Biochemist: The target is a nucleoid-associated protein from a marine sediment metagenome: MNKKIVGESGAGLVKITLNYLGKAIQVEIDDLIFKETDKQLVSDLFVAALNNVFEKYDTIIKEQIAKTYGIGKNTSLPPLMPGTNGFKN

The starting antibody Fv, with its heavy (HC) and light (LC) chains each numbered sequentially, is: VH: QVQLKQSGPGLVQPSQSLSITCTVSGFSLTSYIVHWVRQSPGKGLEWLGVIWSGGSTSYNTPFTSRLSINKDNSKSQVFFKMNSLQSNDTAIYYCARGPTDYDPLFDYWGQGTLVTVSA VL: DILLTQSPVILSVSPGERVSFSCRASQSVSIALHWYQQRTNGSPRLLIKYIKKLESGIPSRFSGSGSGTDFTLSINSVESEDIADYYCQQSRRSPTTFGAGTKLELK

Computed backbone of the complex, before any changes:
């Protein structure tokens, strides 16, 4: 499918795209962070973008399942991806 | 359209508690985070704390013993409470939206609540 | 805590002039430096994030530059609506901190 789920961090400095099968298909990295020497900051941005896209994936796919297979208890499904309720700081 | 609208008191007696409700619209509290920042003549803009999208909190160290932030996602409300106010807590208190669960950026701000603590 | 020192305290200019605001950090904040505008009786407004990325809806006459510890906000042609206080903010280290501000006024 051509449908995509995009997570981001740093207000767009890192973007990670999954397809509806949960496979990562693209990473976009702003030029600003390529010159950055603070490796911990860059690593933190990638972690945040991953967690953001995992949360979006879980929400979107649960909604898609509910629409496709009708009304039931599908909205109470367990998390589909690791870290969908992860916190930062 | 994104809005943060604050309720709140004007005059507070020393040692009493401050409570402010921030009612948000145009976004979900399950997707965005809310920070609290105050602005005073003595210390300028000062970050106080945050409630994350998942409901956990982080507070600036000087306030950890007297600050409590809570929210009700279904009512789109964030509740700020600070105990044991003194005259140096006189400030304008803001709620502000952070666009992600990372880096405290404040892309939308409430109108502010002026809090005066009598001497 | 990271101290942000803004200079000068007051900038007085005529409309159409170019102005620059300085922000200096007590230690490196990498790219995590942001700028806010606050008009009289208003709330702060995000202008620029991550040194130079213009927030949506902000006029292109605003720009940012710098690195590490020294940062600059510029307005290439000041308009009357730009009269405000301007603040820098670092988000590299907790707690996030702000500068004391620079006031822009008309001559």

Structural biologist: All structures and binding effects here are computed estimates that only experiments could confirm.

Biochemist: Would you keep or drop a variant with HC D101E in CDR-H3 and LC Y50Q in CDR-L2?

Structural biologist: The starting design has no reliable placement on the target, so neither original residue has known partners. Drop it; predicted binding suffers. The variant doesn't settle either, leaving no contacts to explain why.

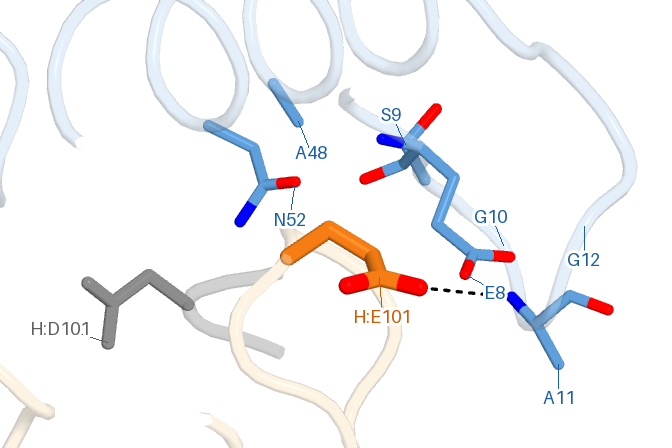
HC D101E near target Ser9, Gly10 and Ala48, with the old side chain gray, the new one orange and target residues blue. In every panel, a dashed line is a polar contact in that particular model; the description keeps to bonds found in a majority of the models.

Biochemist: What do HC L105K in CDR-H3, LC Y50T and LC R92Y in CDR-L3 do to affinity?

Structural biologist: Again, the old contacts are unknown. The mutations lower predicted affinity. Docking stays uncertain, and I can't single out a cause.

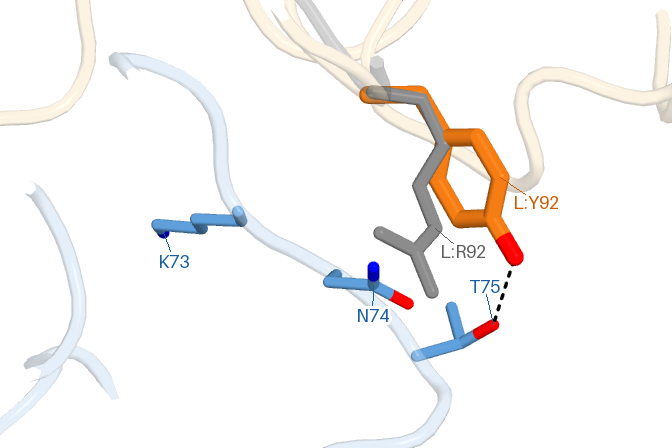
LC R92Y with target Lys73, Asn74 and Thr75.

Biochemist: Say we engineer in HC G55S in CDR-H2, LC I31Y in CDR-L1 and framework LC K49Y. Gain, loss or no real change?

Structural biologist: These residues also lack assigned partners. The prediction is a loss. Two added aromatic rings bring no dependable binding mode, so we stay with the starting design.

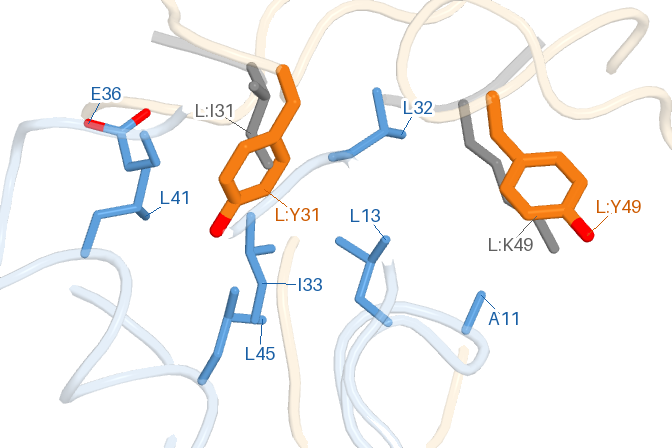
LC I31Y and K49Y with target Ala11, Leu13, Leu32 and Leu41.

Biochemist: Does HC W52D in CDR-H2, with LC A32V in CDR-L1, impair binding?

Structural biologist: Neither old residue can be placed against the target. No, predicted binding improves, making this the best design so far. A credible complex emerges, with LC Val32 against Leu41 on a target helix, while HC Asp52 makes no lasting contact. Valine's extra methyl groups plausibly suit that leucine, though removing the bulky tryptophan could also matter.

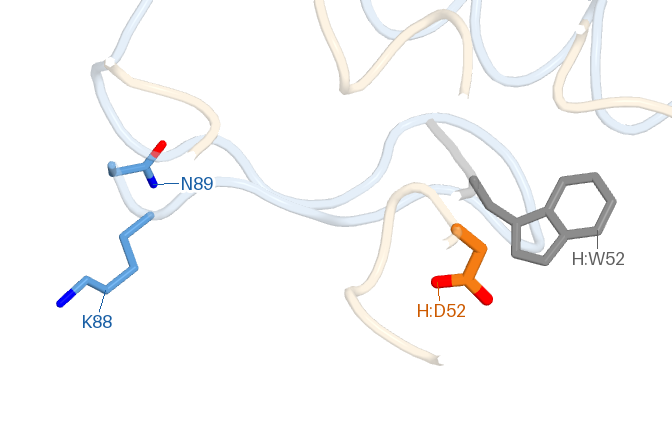
HC W52D with target Lys88 and Asn89.

Biochemist: What do you expect from HC G98Q and D101N in CDR-H3? HC Gly98 has no stable partner, and HC Asp101 rests against target Ser9.

Structural biologist: Binding is likely improved over the best design so far, so both carry forward. HC Asn101 keeps the Ser9 contact and hydrogen-bonds to the backbone of target Glu8 and Ala48. An amide can donate hydrogen bonds where a carboxylate only accepts, which may explain it. HC Gln98 finds no partner, but its contribution isn't tested separately.

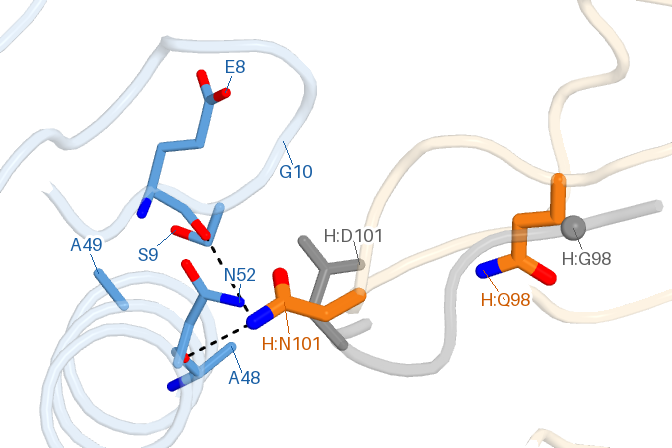
HC D101N and G98Q with target Glu8, Ser9 and Ala48.

Biochemist: LC Ser30 in CDR-L1 hydrogen-bonds to target Glu36, while LC Arg92 forms a salt bridge with target Asp38 and lies against Leu41. Do LC S30L and R92D weaken binding?

Structural biologist: Yes, drastically in the prediction, and the complex is no longer well defined. Leucine can't supply the hydrogen bond, and aspartate would bring negative charge to an acidic target loop. Either could be responsible.

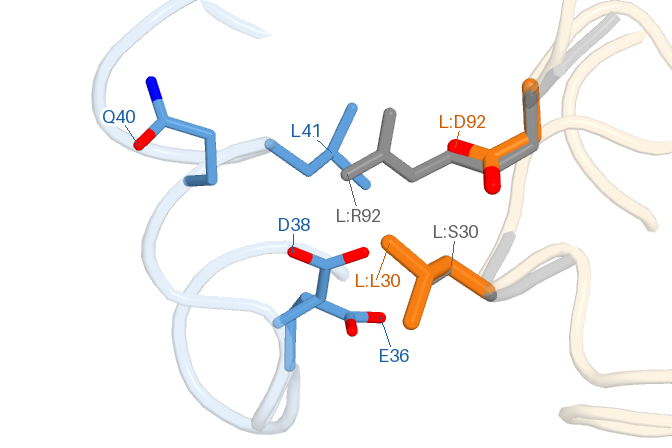
LC S30L and R92D with target Glu36, Asp38 and Leu41.

Biochemist: Keep or drop HC N101Y with LC S30N and Y50I? The first two positions make the hydrogen bonds just described, and LC Tyr50 covers target Gly10, Ala11 and Leu13.

Structural biologist: Drop it; predicted binding suffers badly, with no trustworthy placement left. Three contacts change at once. Tyrosine may be too bulky for the asparagine's site, and isoleucine lacks a flat ring to lay over the target's small residues.

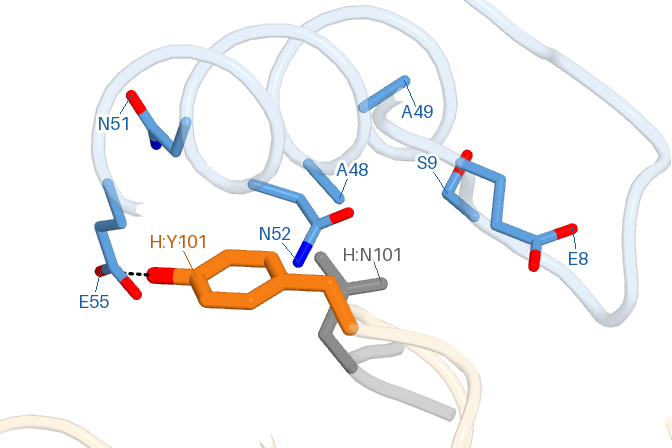
HC N101Y with target Glu8, Ser9, Ala48 and Asn52.

Biochemist: How does affinity respond to HC I33G in CDR-H1, HC P104V in CDR-H3 and LC I51L in CDR-L2? None of the old residues consistently touches the target.

Structural biologist: Predicted affinity rises, and this becomes the best design so far. LC Leu51 reaches target Leu32, while the two HC positions stay out of contact. The binder also shifts: HC Asp103 now sits against target Gly10 and hydrogen-bonds to the backbone of Gly10 and Ala11, while HC Tyr102 and LC Ile31 leave target Leu41. The leucine pairing may help, as may a CDR-H3 freed of its proline.

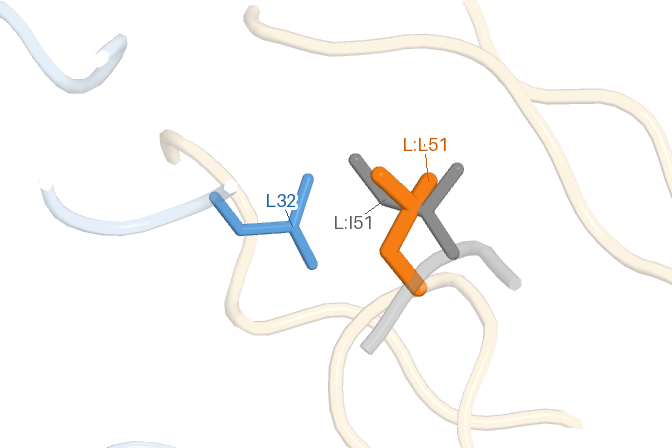
LC I51L with target Leu32.

Biochemist: Suppose we make HC D103W and LC L51T, where those residues hold the target's Gly10–Ala11 backbone and Leu32, respectively. Gain or loss?

Structural biologist: A large predicted loss, and the docking becomes unreliable. Tryptophan can't accept backbone hydrogen bonds as a carboxylate does, and threonine offers target Leu32 less nonpolar surface. Both probably cost something.

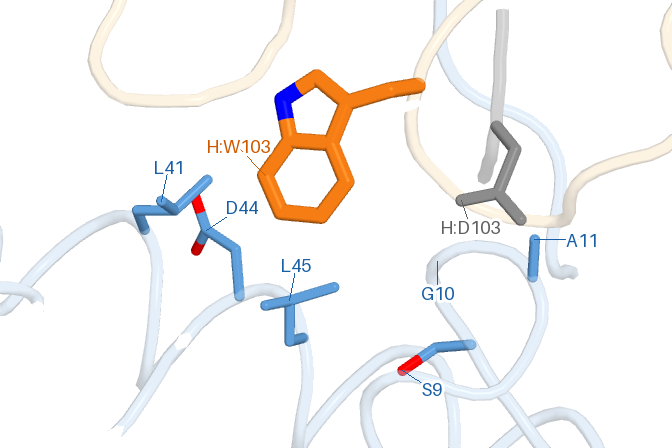
HC D103W with target Ser9, Gly10 and Ala11.

Biochemist: Do LC S30R, I31W and Y50F impair binding? Currently LC Ser30 bonds to target Glu36, LC Ile31 touches Leu32, and LC Tyr50 covers Gly10, Ala11 and Leu13.

Structural biologist: Yes, predicted binding is impaired. Yet LC Arg30 forms a salt bridge with target Glu36, and LC Phe50 keeps the tyrosine's partners. LC Trp31 hydrogen-bonds to Glu36 and spreads across the target's hydrophobic patch, including Leu13, Leu32, Leu41 and Leu45. However, LC Val32 loses target Leu41. Crowding is possible, but the contacts don't clearly explain the decline.

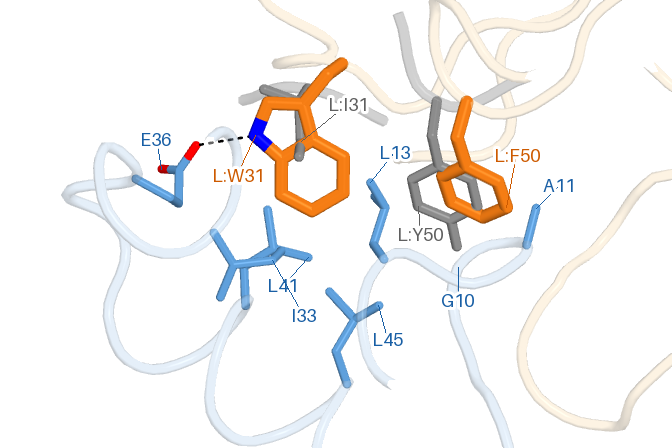
LC I31W and Y50F with target Ala11, Leu13, Glu36, Leu41 and Leu45.

Biochemist: What is the outlook for HC L105Y with LC L33V in CDR-L1 and LC K52R in CDR-L2? Of the old residues, only LC Lys52 has a steady partner, target Leu32.

Structural biologist: Binding is likely improved, giving a new best design so far. LC Arg52 keeps Leu32 and adds a salt bridge to target Asp30, and HC Tyr105 meets target Ala11. LC Val33 makes no stable contact. HC Asp103 retains only its Gly10 backbone bond. Arginine's longer reach and tyrosine's broad ring plausibly outweigh that loss.

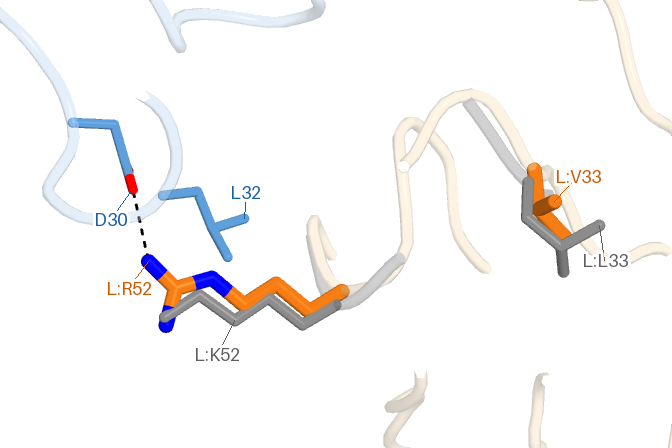
LC K52R and L33V with target Asp30 and Leu32.

Biochemist: Do HC S58D in CDR-H2, N101K and V104I weaken binding? By now none of those positions, even HC Asn101, holds the target steadily.

Structural biologist: Yes, they are predicted to. HC Lys101 gains a salt bridge with target Glu55, while the other two remain unengaged. HC Tyr102 leaves target Asp44 and Leu45 for Asn51, Asn52 and Glu55. I suspect those polar contacts are a poor trade for its original seat on the helix.

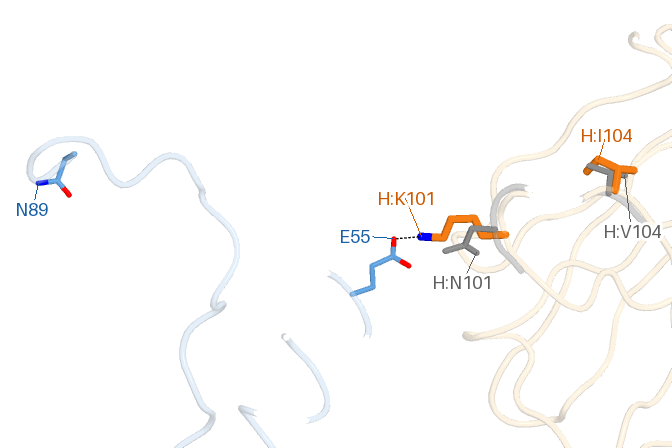
HC N101K and V104I with target Glu55 and Asn89.

Biochemist: Would you keep LC S30A and V32I, which replace the hydrogen-bond partner of target Glu36 and a packing partner of Leu41?

Structural biologist: Drop them; modelled binding suffers. LC Ile32 still meets Leu41, but LC Ala30 only grazes the target. LC Lys53 loses target Ala11, although HC Asp103 regains its earlier contacts. The missing serine hydroxyl is a likely cost, though it isn't isolated.

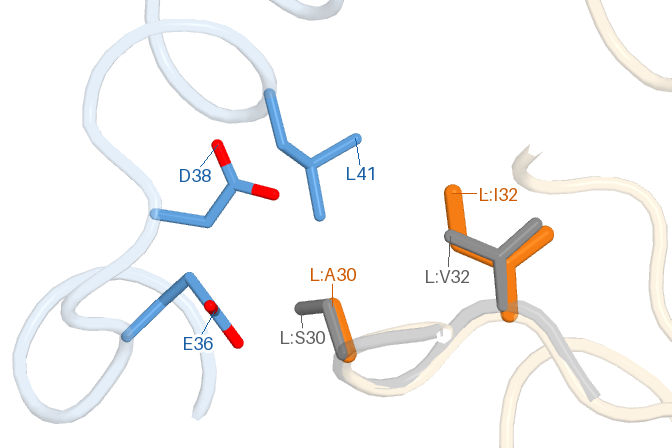
LC S30A and V32I with target Glu36, Asp38 and Leu41.

Biochemist: What do LC V32L and R52S do to affinity? The valine touches target Leu41, and the arginine engages Asp30 and Leu32.

Structural biologist: They lower predicted affinity sharply. LC Leu32 keeps target Leu41, but LC Ser52 loses the salt bridge and only brushes the target's Leu32. HC Tyr102 again slides off target Asp44 and Leu45, and LC Lys53 loses Ala11. Serine seems too short for either of the arginine's jobs.

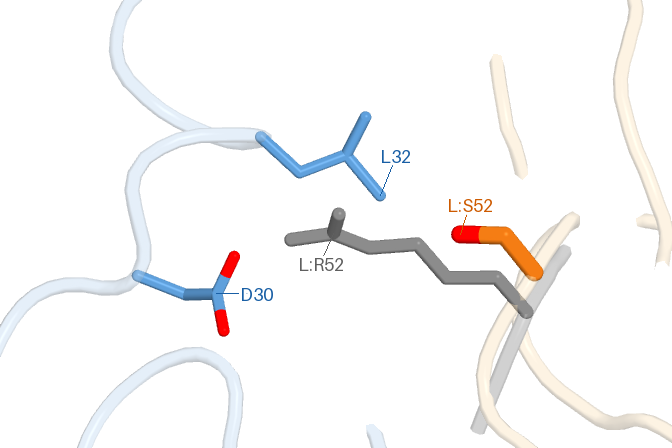
LC R52S with target Asp30 and Leu32.

Biochemist: Say we combine HC N101T, HC Y105R and LC R52E. HC Asn101 is unengaged, HC Tyr105 touches target Ala11, and LC Arg52 holds Asp30 and Leu32. Gain or loss?

Structural biologist: A heavy predicted loss. LC Glu52 still touches Leu32 but puts negative charge beside Asp30, so repulsion is a likely contributor. HC Arg105 keeps Ala11, and HC Thr101 just skims target Glu55. HC Tyr102 loses target Asp44 and Leu45, and LC Lys53 loses Leu13.

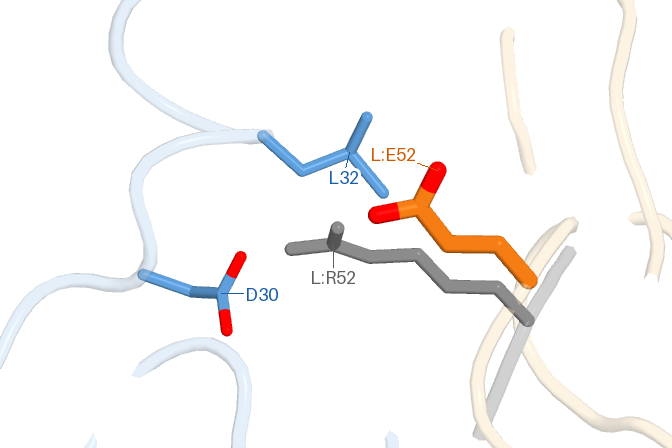
LC R52E with target Asp30 and Leu32.

Biochemist: Do HC N101D and D103E impair binding? The asparagine has no steady partner, and the aspartate bonds to the backbone of target Gly10.

Structural biologist: Yes, predicted binding is severely impaired. HC Glu103 keeps that bond and touches target Ser9, but HC Asp101 lands near the like-charged target Glu55. The binder shifts, and HC Tyr102 trades target Asp44 and Leu45 for Asn51. Repulsion and the longer glutamate could both be displacing the loop.

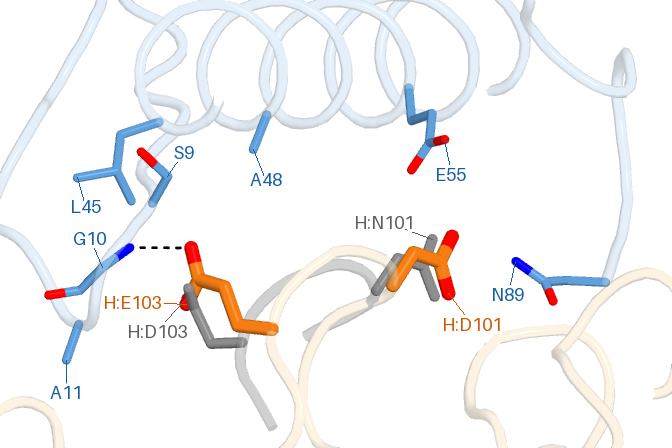
HC D103E and N101D with target Ser9, Gly10 and Glu55.

Biochemist: Which design is best overall?

Structural biologist: The one carrying HC I33G, W52D, G98Q, D101N, P104V and L105Y, with LC A32V, L33V, I51L and K52R. It has a confidently modelled interface and is predicted to bind far better than the start: VH: QVQLKQSGPGLVQPSQSLSITCTVSGFSLTSYGVHWVRQSPGKGLEWLGVIDSGGSTSYNTPFTSRLSINKDNSKSQVFFKMNSLQSNDTAIYYCARQPTNYDVYFDYWGQGTLVTVSA VL: DILLTQSPVILSVSPGERVSFSCRASQSVSIVVHWYQQRTNGSPRLLIKYLRKLESGIPSRFSGSGSGTDFTLSINSVESEDIADYYCQQSRRSPTTFGAGTKLELK

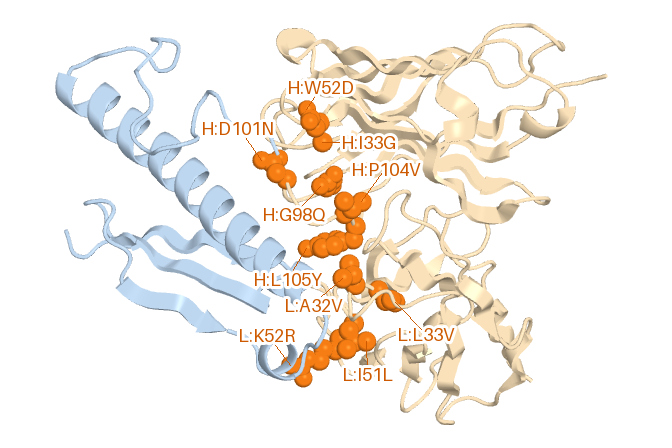
The whole final complex, with the target pale blue, the binder pale orange and side chains that differ from the start as orange spheres.

Biochemist: So what does this target want from a binder?

Structural biologist: The predictions favor moderately sized aliphatic side chains on its helical leucines: LC Ile31 and Leu51 against target Leu32, and LC Val32 against Leu41. Its acidic loop residues suit long cations and a small hydrogen-bond donor: LC Arg52 and Lys53 at target Asp30, LC Arg92 at Asp38, and LC Ser30 at Glu36.

The target's Gly10–Leu13 stretch is covered by the rings of LC Tyr50 and HC Tyr105, helped by LC Lys49 and Lys53, while HC Asp103 bonds to its backbone. HC Tyr102 is best seated on target Asp44, Leu45 and Ala48, with neutral asparagine preferred beside it at HC 101.

Since mutations always come in groups, individual roles remain inferences. Still, the predictions argue against acids facing target Asp30, Asp38 or Glu55, against shortening LC Arg52, and against tryptophan at LC 31 or HC 103. Extra contacts or salt bridges don't appear to pay when they displace existing packing.